Mutating a minibinder against a Xanthomonadaceae DUF1735 protein

The target was a DUF1735 domain-containing protein from Xanthomonadaceae.

Target sequence, possibly one domain of the protein: MFLDAKNEFSTAQTIATANSTNVIDLTPLKAAARDVGVGQPVYLVLTTPTAMAGSSPTLTVALQTDDNAAFSSAATLFTSAALTPADFAKGPIVIPLPSGAEKYLRLSYTAGGTVSAGTVTAGLSLDAQRWKAYPRNYVA

Starting minibinder sequence: SHYLRRVYRLIEEFAREAGPKGANNLPYAREMVERYGASEDQLELFYRPMSRAPLRRLAEWVRRRQ

Computed backbone of the complex, before any changes:
């Protein structure tokens, strides 16, 4: 697991429409990435330690950035589709961080349908280096 | 590049079908295709449409290139 408290947006946070419990300061992570080498990707990793339950439950995740830790001028870097329990059942969702991230990051969650159970763990990692387009043996 | 123009056209078509949030993801999707060769399943995480036809066409074009 390449997540730790400094690099976690959420640790088994109850799925509801809310912001992530933690804001991440990218300064230490960018310094570590420079020490490893130029262009080291940073990945967002999402899991649901407790699967979502309810009536058509979904979780939409937006990645937000700001130079201000209070997110007074937040910009959204991307917004996921409405992710389902089936999406998370396939394994961790691993998403490269886009260009344009400022000093601080947070996640903004939107719960869809009726969510009666479920938690999300979300964080950043330098170790998710296997995000590839396709395994070559599956391309026709 | 002719291939990349077709990919961008497909991404824009899909983003239009997915609505305003899909359009906001266009710069991100372009970066994912260009830098990481994003798969249909990876793009679907951001552009889950009422139809998968544009994503299927994108995946087909990626396969032909390889």
């Amino acid at each position: 697991m390449f997540l730790d408290a400094k690099n976690e947006f959420s640790t088994a946070q109850t799925i509801a429409t809310a912001n992530s419990t933690n804001v991440i300061d990218l300064t230490p992570l960018k310094a570590a990435a420079r020490d490893v080498g130029v262009g080291q990707p940073v990945y967002l990793v999402l899991t649901t330690p407790t699967a979502m339950a309810g009536s058509s439950p979904t979780l939409t995740v937006a990645l937000q950035t700001d130079d201000n830790a209070a997110f007074s001028s937040a910009a959204t870097l991307f917004t996921s589709a409405a992710l389902t329990p089936a999406d998370f059942a396939k394994g961790p969702i691993v998403i490269p961080l886009p260009s344009g991230a400022e000093k601080y990051l947070r996640l903004s969650y939107t719960a869809g349908g009726t969510v009666s159970a479920g938690t999300v763990t979300a964080g950043l990692s330098l170790d998710a280096q296997r995000w590839k387009a396709y395994p070559r043996n599956y391309v026709a | 590049s002719h291939y990349l123009r077709r990919v961008y056209r497909l991404i824009e078509e899909f983003a239009r079908e997915a609505g305003p949030k899909g359009a906001n993801n266009l710069p991100y999707a372009r970066e994912m295709v260009e830098r990481y060769g994003a798969s249909e399943d990876q793009l679907e995480l951001f552009y889950r449409p009422m139809s998968r036809a544009p994503l299927r066409r994108l995946a087909e074009w990626v396969r032909r290139r390889q």

All structures and binding outcomes described here were computed, and none came from an assay.

The first variant, with the binder mutations Y36→I, S39→A and E40→D, was checked in silico and looked like a downgrade. It lost an aromatic ring in helix 2 and a hydroxyl in the following loop, and had a shorter acid in helix 3. Neither it nor the starting design could be placed reliably on the target, so contacts could not explain the result. The starting design remained the parent sequence, the best design so far and the one on which the next mutations were made.

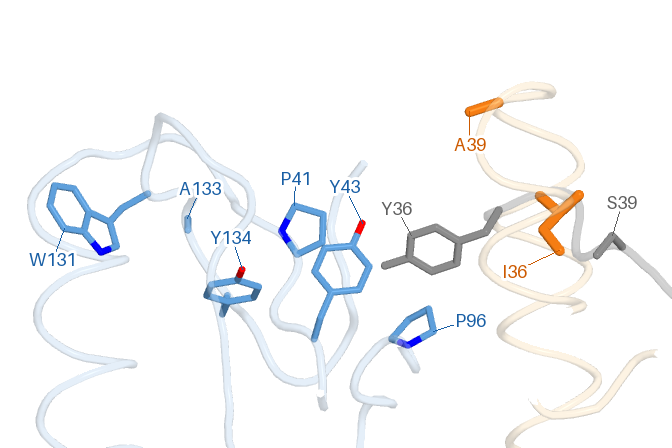
Y36→I and S39→A near target P41, Y43 and P96, with old side chains in gray, new ones in orange and target residues in blue. Here and below, any dashes link polar atoms that lie close in one sampled model; the text counts only contacts that most of the models share.

One would expect the F46→I and Y47→L variant to bind more weakly than the parent sequence. Two adjacent aromatic residues in helix 3 became smaller, branched ones, keeping their hydrophobic character but losing their flat rings. The binding geometry stayed uncertain, and both mutations were dropped.

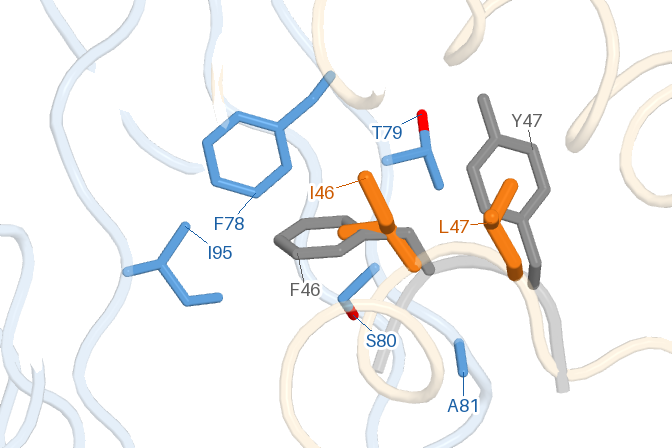
F46→I and Y47→L with target F78, T79, S80, A81 and I95.

After N25→V and E40→Q, the predicted affinity was lower. Valine removed a hydrogen-bonding amide from helix 2, and glutamine removed a negative charge from helix 3. Without a dependable model of the complex, the cause remained open, and the parent sequence was kept.

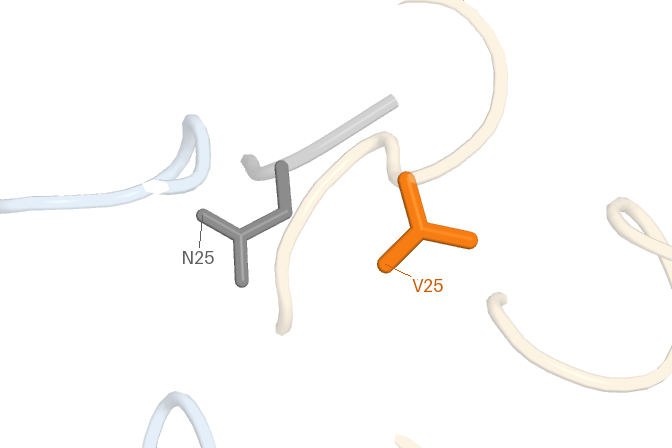
N25→V, with the old binder laid onto the new pose and no target residue near enough to draw.

Binding was modelled for E31→R, Y36→F and S39→D, which together hurt it. These mutations reversed a charge and removed a hydroxyl in helix 2, and put an acid in the next loop. The binder still had no well-defined position on the target, and none of the three was retained.

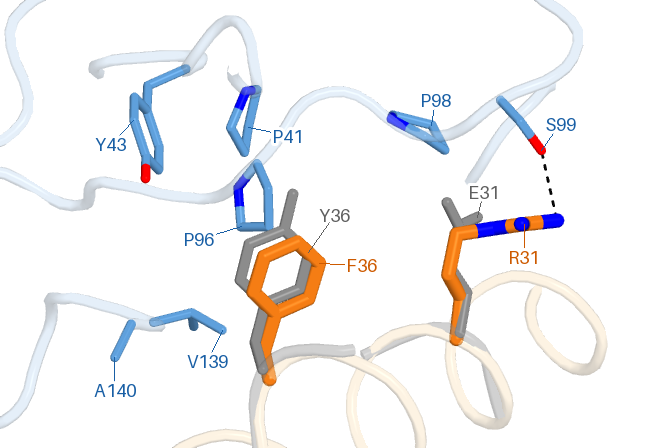
Y36→F and E31→R with target P41, Y43, P96, P98 and S99.

Checked in silico, E31→P and A38→P looked like a step down. Position 38 lay in a loop, but position 31 lay within helix 2, where proline cannot donate the usual backbone hydrogen bond. A disturbed helix was one possible cause, although there was no trustworthy interface to examine. The variant was set aside.

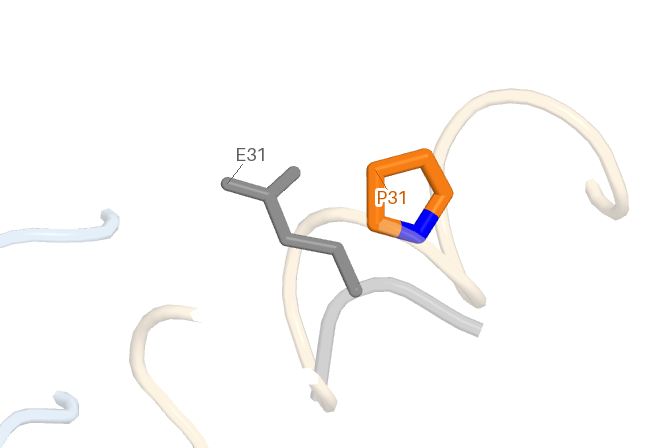
E31→P, with the old binder laid onto the new pose and no target residue within drawing range.

With G37→N, F46→M and R63→M, the binder was expected to hold the target less tightly. A loop lost its flexible glycine, while methionine replaced a ring in helix 3 and a positive charge in helix 4. Placement was again too uncertain to explain the outcome, and the parent sequence stood.

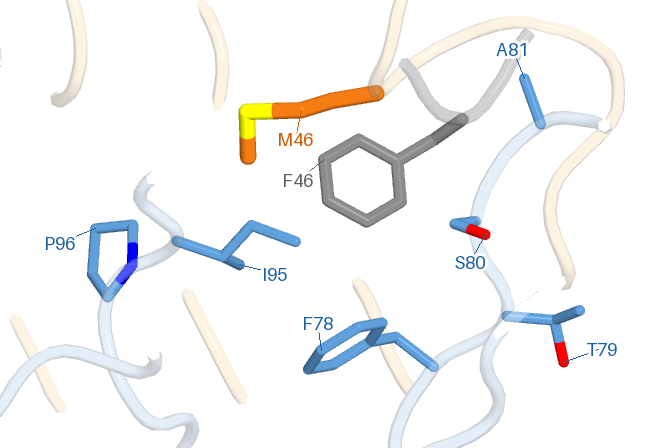
F46→M with target F78, S80, I95 and P96.

After E31→Y, A38→F and A59→M, the computed affinity fell. All three added bulk and nonpolar surface, in helix 2, the following loop and helix 4 respectively. That extra surface did not produce a defined binding mode, and the mutations were discarded.

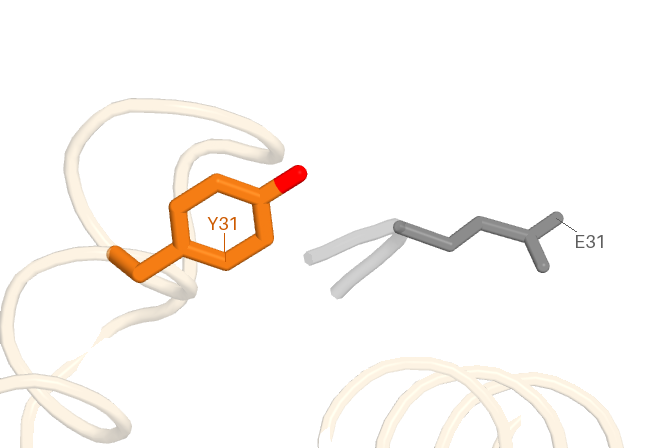
E31→Y, with the old binder laid onto the new pose and no target residue close enough to show.

Binding was computed for Y36→F and A59→Y, which as a pair neither helped nor hurt. Position 36 kept its ring without the hydroxyl, and helix 4 gained an aromatic residue. The complex remained unresolved, and two neutral changes could not be told from two that cancelled. The starting design stayed as the parent sequence.

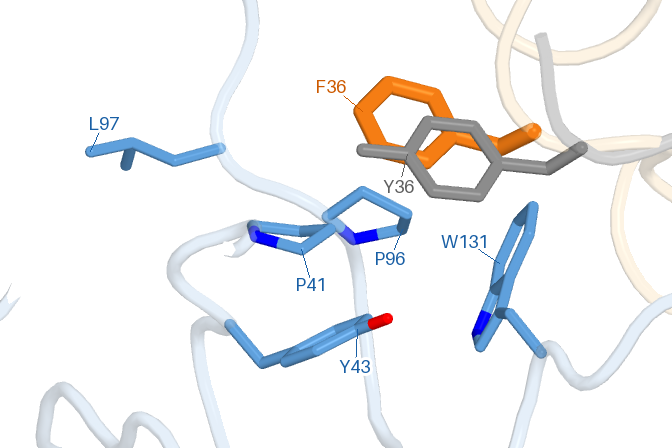
Y36→F with target P41, Y43, P96, L97 and W131.

An in silico check of Y47→L and P54→D suggested a large upgrade. The binder now took a well-defined position, yet neither L47 in helix 3 nor D54 in helix 4 touched the target consistently. The benefit was therefore probably indirect, perhaps through the arrangement of the helices, since aspartate can stabilize the beginning of a helix. Neither mutation could be credited alone, and Y47→L had earlier fared poorly alongside F46→I.

This variant became the parent sequence. Its helix 2 presented Y28, E31 and Y36 to the target's stretch from P96 to S99, while its helix 3 set F46 against target F78, S80 and I95.

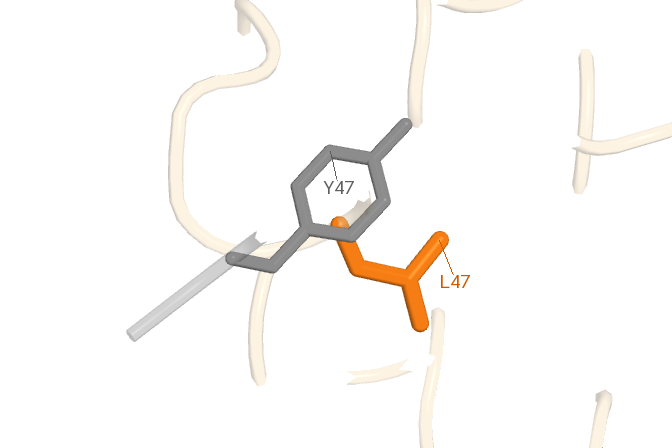
Y47→L, with no target residue near enough to draw.

One would expect the Y28→I, R35→H and L45→T variant to bind far more weakly than this parent sequence. Binder Y28 had rested against target F78 and P98 and hydrogen-bonded to the backbone of target P96. Isoleucine kept the packing but had no hydroxyl for the bond. H35 lost a glancing contact with target S99, while T45 kept the main-chain hydrogen bond to target A81.

The binder also shifted. Its M32 reached target P96, but its Q42 lost a hydrogen bond to the backbone of target V94, and its F46 left target S80. The tyrosine may have helped hold the binder in register, though it was not changed alone. Nothing was carried forward.

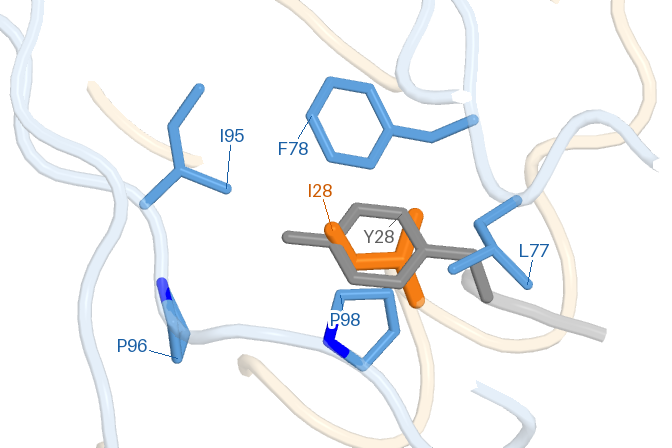
Y28→I with target F78, I95, P96 and P98.

After E31→R and F46→L, the predicted affinity was much lower. Binder E31 had lain against target P98 and S99, hydrogen-bonding to both the backbone and the side chain of that serine. Arginine, a donor where glutamate is an acceptor, only grazed it. Leucine at binder position 46 still met target F78 but no longer reached S80 or I95. Both helices thus appeared to lose grip, despite a new contact between binder M32 and target P96, and the parent sequence was kept.

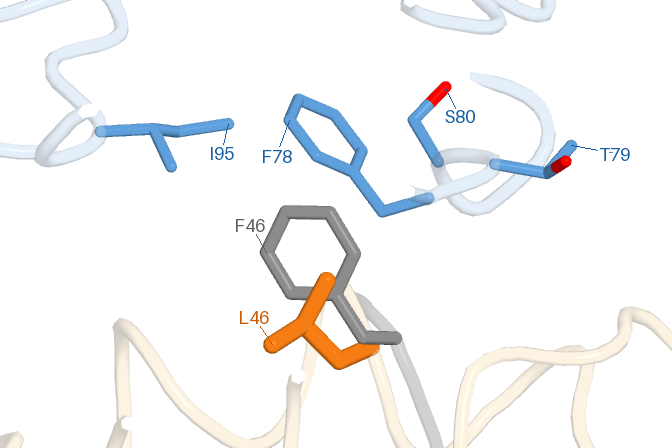
F46→L with target F78, T79, S80 and I95.

Binding was modelled for R35→H, Y36→G and L45→K, and the combination hurt it. H35 again lost the light touch on target S99. Glycine removed the ring that had covered target P96, and may also have loosened helix 2. K45 kept the backbone bond to target A81 and laid its long side chain along target L83, D87 and I93, while binder D41 gained a salt bridge to target K90. The losses in helix 2 plausibly outweighed these new contacts, and the variant was dropped.

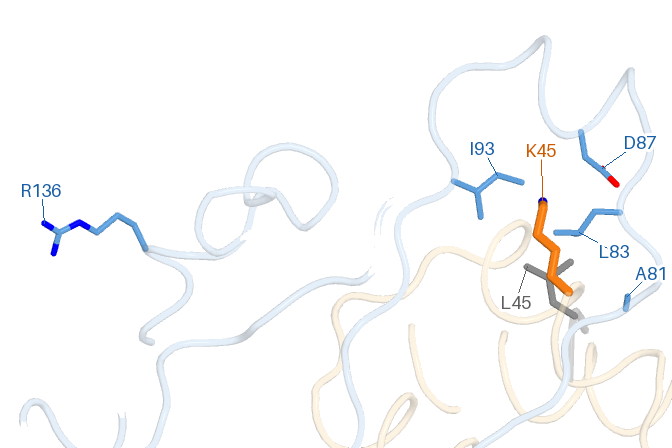
L45→K with target A81, L83, D87 and I93.

Checked in silico, Y28→N, L45→E and F46→Y looked like a severe downgrade. The binder could no longer be placed with confidence, so only the old contacts offered clues. Asparagine was probably too small to span target F78 and P98, glutamate may have been repelled by target D87, and tyrosine added a hydroxyl to a ring that had nestled against target F78 and I95. Any of these could have contributed, and none was kept.

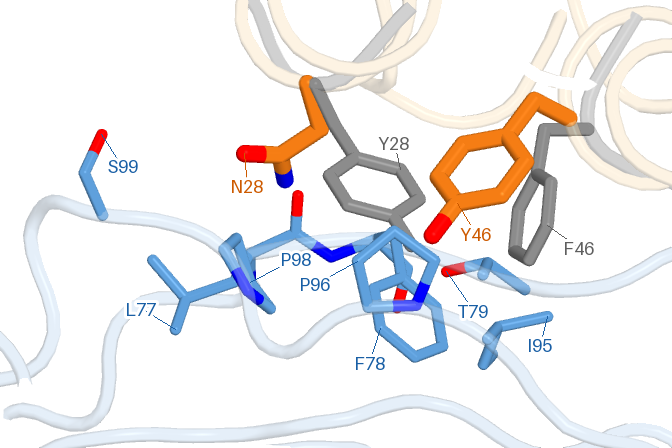
Y28→N and F46→Y, with the variant laid onto the earlier design's pose beside target F78, I95, P96 and P98.

The E31→D and R35→Y variant was expected to bind much more weakly than the parent sequence. Aspartate preserved the charge and the hydrogen bonds to target S99 but, being one methylene shorter, lost the packing against target P98 and S99. Y35 made no lasting contact where arginine had brushed that serine, and binder M32 again met target P96. This suggested that glutamate's length mattered as well as its charge, although Y35 may have shared the blame. The parent sequence stood.

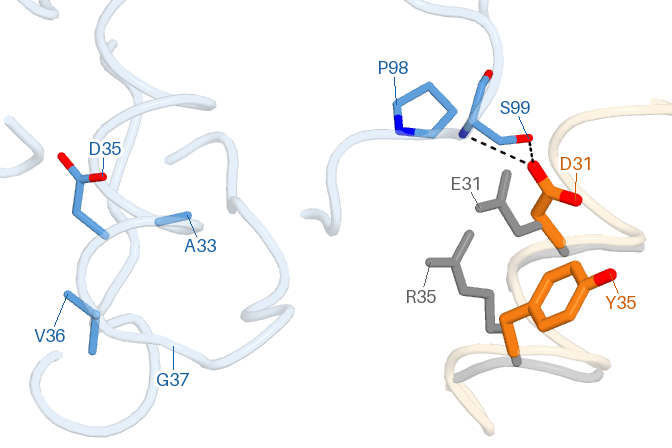
E31→D and R35→Y with target D35, V36, P98 and S99.

After E31→V, D41→Q and F46→I, the computed affinity dropped sharply, and the binder lost its defined position. Valine could not make glutamate's side-chain hydrogen bonds to target S99, and isoleucine lacked the broad ring that had covered target F78, S80 and I95. Binder D41 had made no persistent target contact in the parent sequence, so the other two mutations were the likelier causes. All three were discarded.

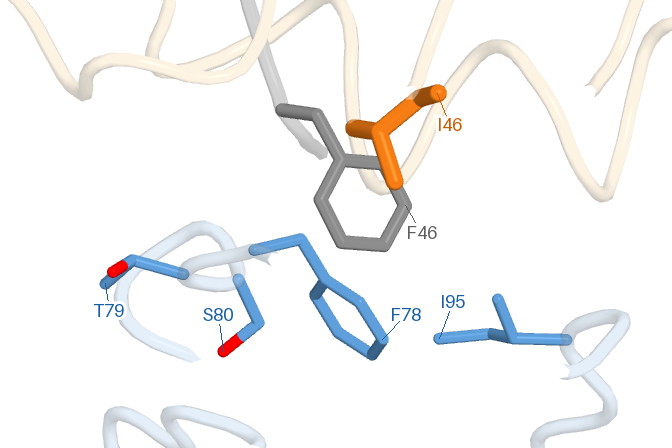
F46→I with target F78, T79, S80 and I95.

Binding was computed for G19→S, A29→V and L58→F, which together helped it greatly. These positions, in a loop, helix 2 and helix 4, had no sustained contact with the target before or after. Serine may have restrained the loop, and the larger hydrophobic residues may have improved the binder's internal packing.

At the interface, binder M32 gained contact with target P96 and binder L45 with target L83, while binder N25 stopped resting on target F78. Binder E44 also came near the like-charged target D87. These shifts did not fully explain the gain, especially as the M32 contact had also appeared in variants predicted to be much weaker. All three mutations entered the parent sequence.

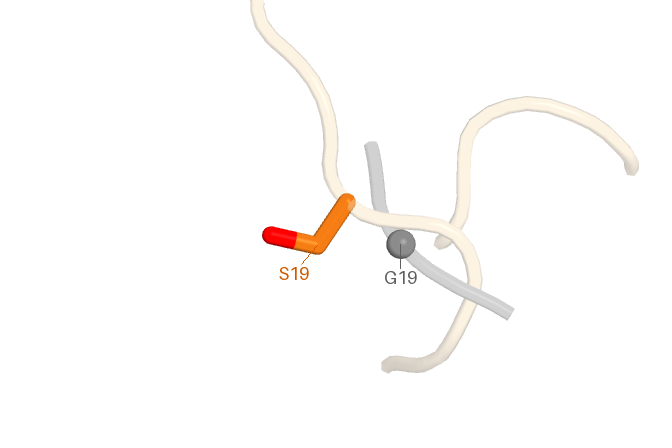
G19→S, with no target residue close enough to show.

An in silico check of E31→K, L45→F and R48→K pointed to a large downgrade. Like arginine before it, K31 only skimmed target S99 and lost the hydrogen bonds. F45 kept the backbone bond to target A81 and the packing on target L83, but met target D87 in place of I93. K48 still touched target A81 but lost arginine's salt bridge to target D87, despite carrying the same charge. Elsewhere, binder M32 left target P96, binder E44 moved away from target D87, and binder N25 returned to target F78. The lost polar contacts were a plausible cause, and the variant was set aside.

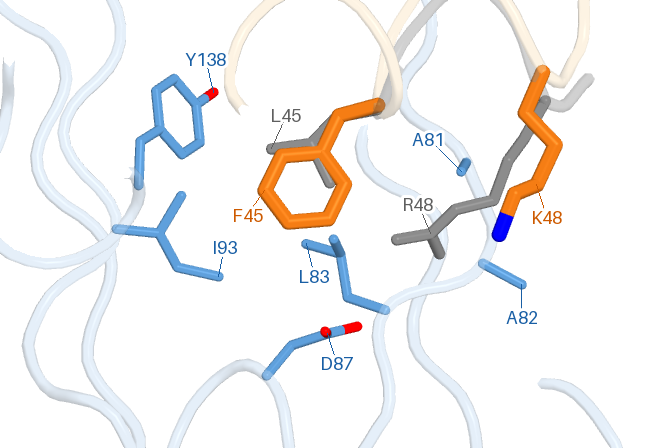
L45→F and R48→K with target A81, L83, D87 and I93.

The best design overall carried G19→S, A29→V, Y47→L, P54→D and L58→F. It had a confidently modelled interface and was predicted to bind far better than the starting design.

Final sequence: SHYLRRVYRLIEEFAREASPKGANNLPYVREMVERYGASEDQLELFLRPMSRADLRRFAEWVRRRQ

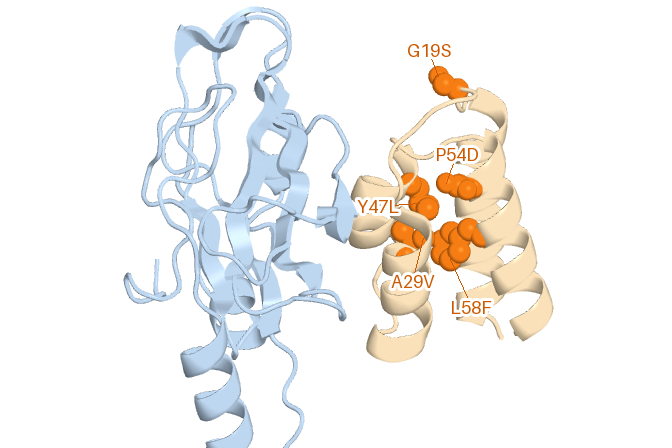
The whole final complex, with the target in pale blue, the binder in pale orange and side chains that differ from the start as orange spheres.

Taken together, the predictions favored a binder that covered the target's hydrophobic strand residues with aromatic rings. Binder Y28 lay on target F78, P96 and P98 and hydrogen-bonded to the P96 backbone, while binder F46 covered target F78 through S80 and I95. Nonpolar packing extended outward, with binder M32 on target P96, binder Y36 on target P41 and P96, and binder L45 on target L83 and I93. From the binder's loops, A23 met target T79, and P49 met target S80 and A81.

Around that patch, the predictions favored polar side chains with suitable reach: glutamate at binder position 31 for target S99, and arginine at position 48 for target D87. The target's backbone supplied further hydrogen bonds, at T79 to binder N25, at V94 to binder Q42, and at A81 to the main chain of binder L45.

The predictions disfavored variants that removed the rings at binder positions 28, 36 or 46, replaced E31, or exchanged R48 for lysine, although each change was tested only alongside others. Both predicted gains came from positions with no consistent target contact, so the favored approach was to preserve the contacting side chains and adjust the scaffold that held them.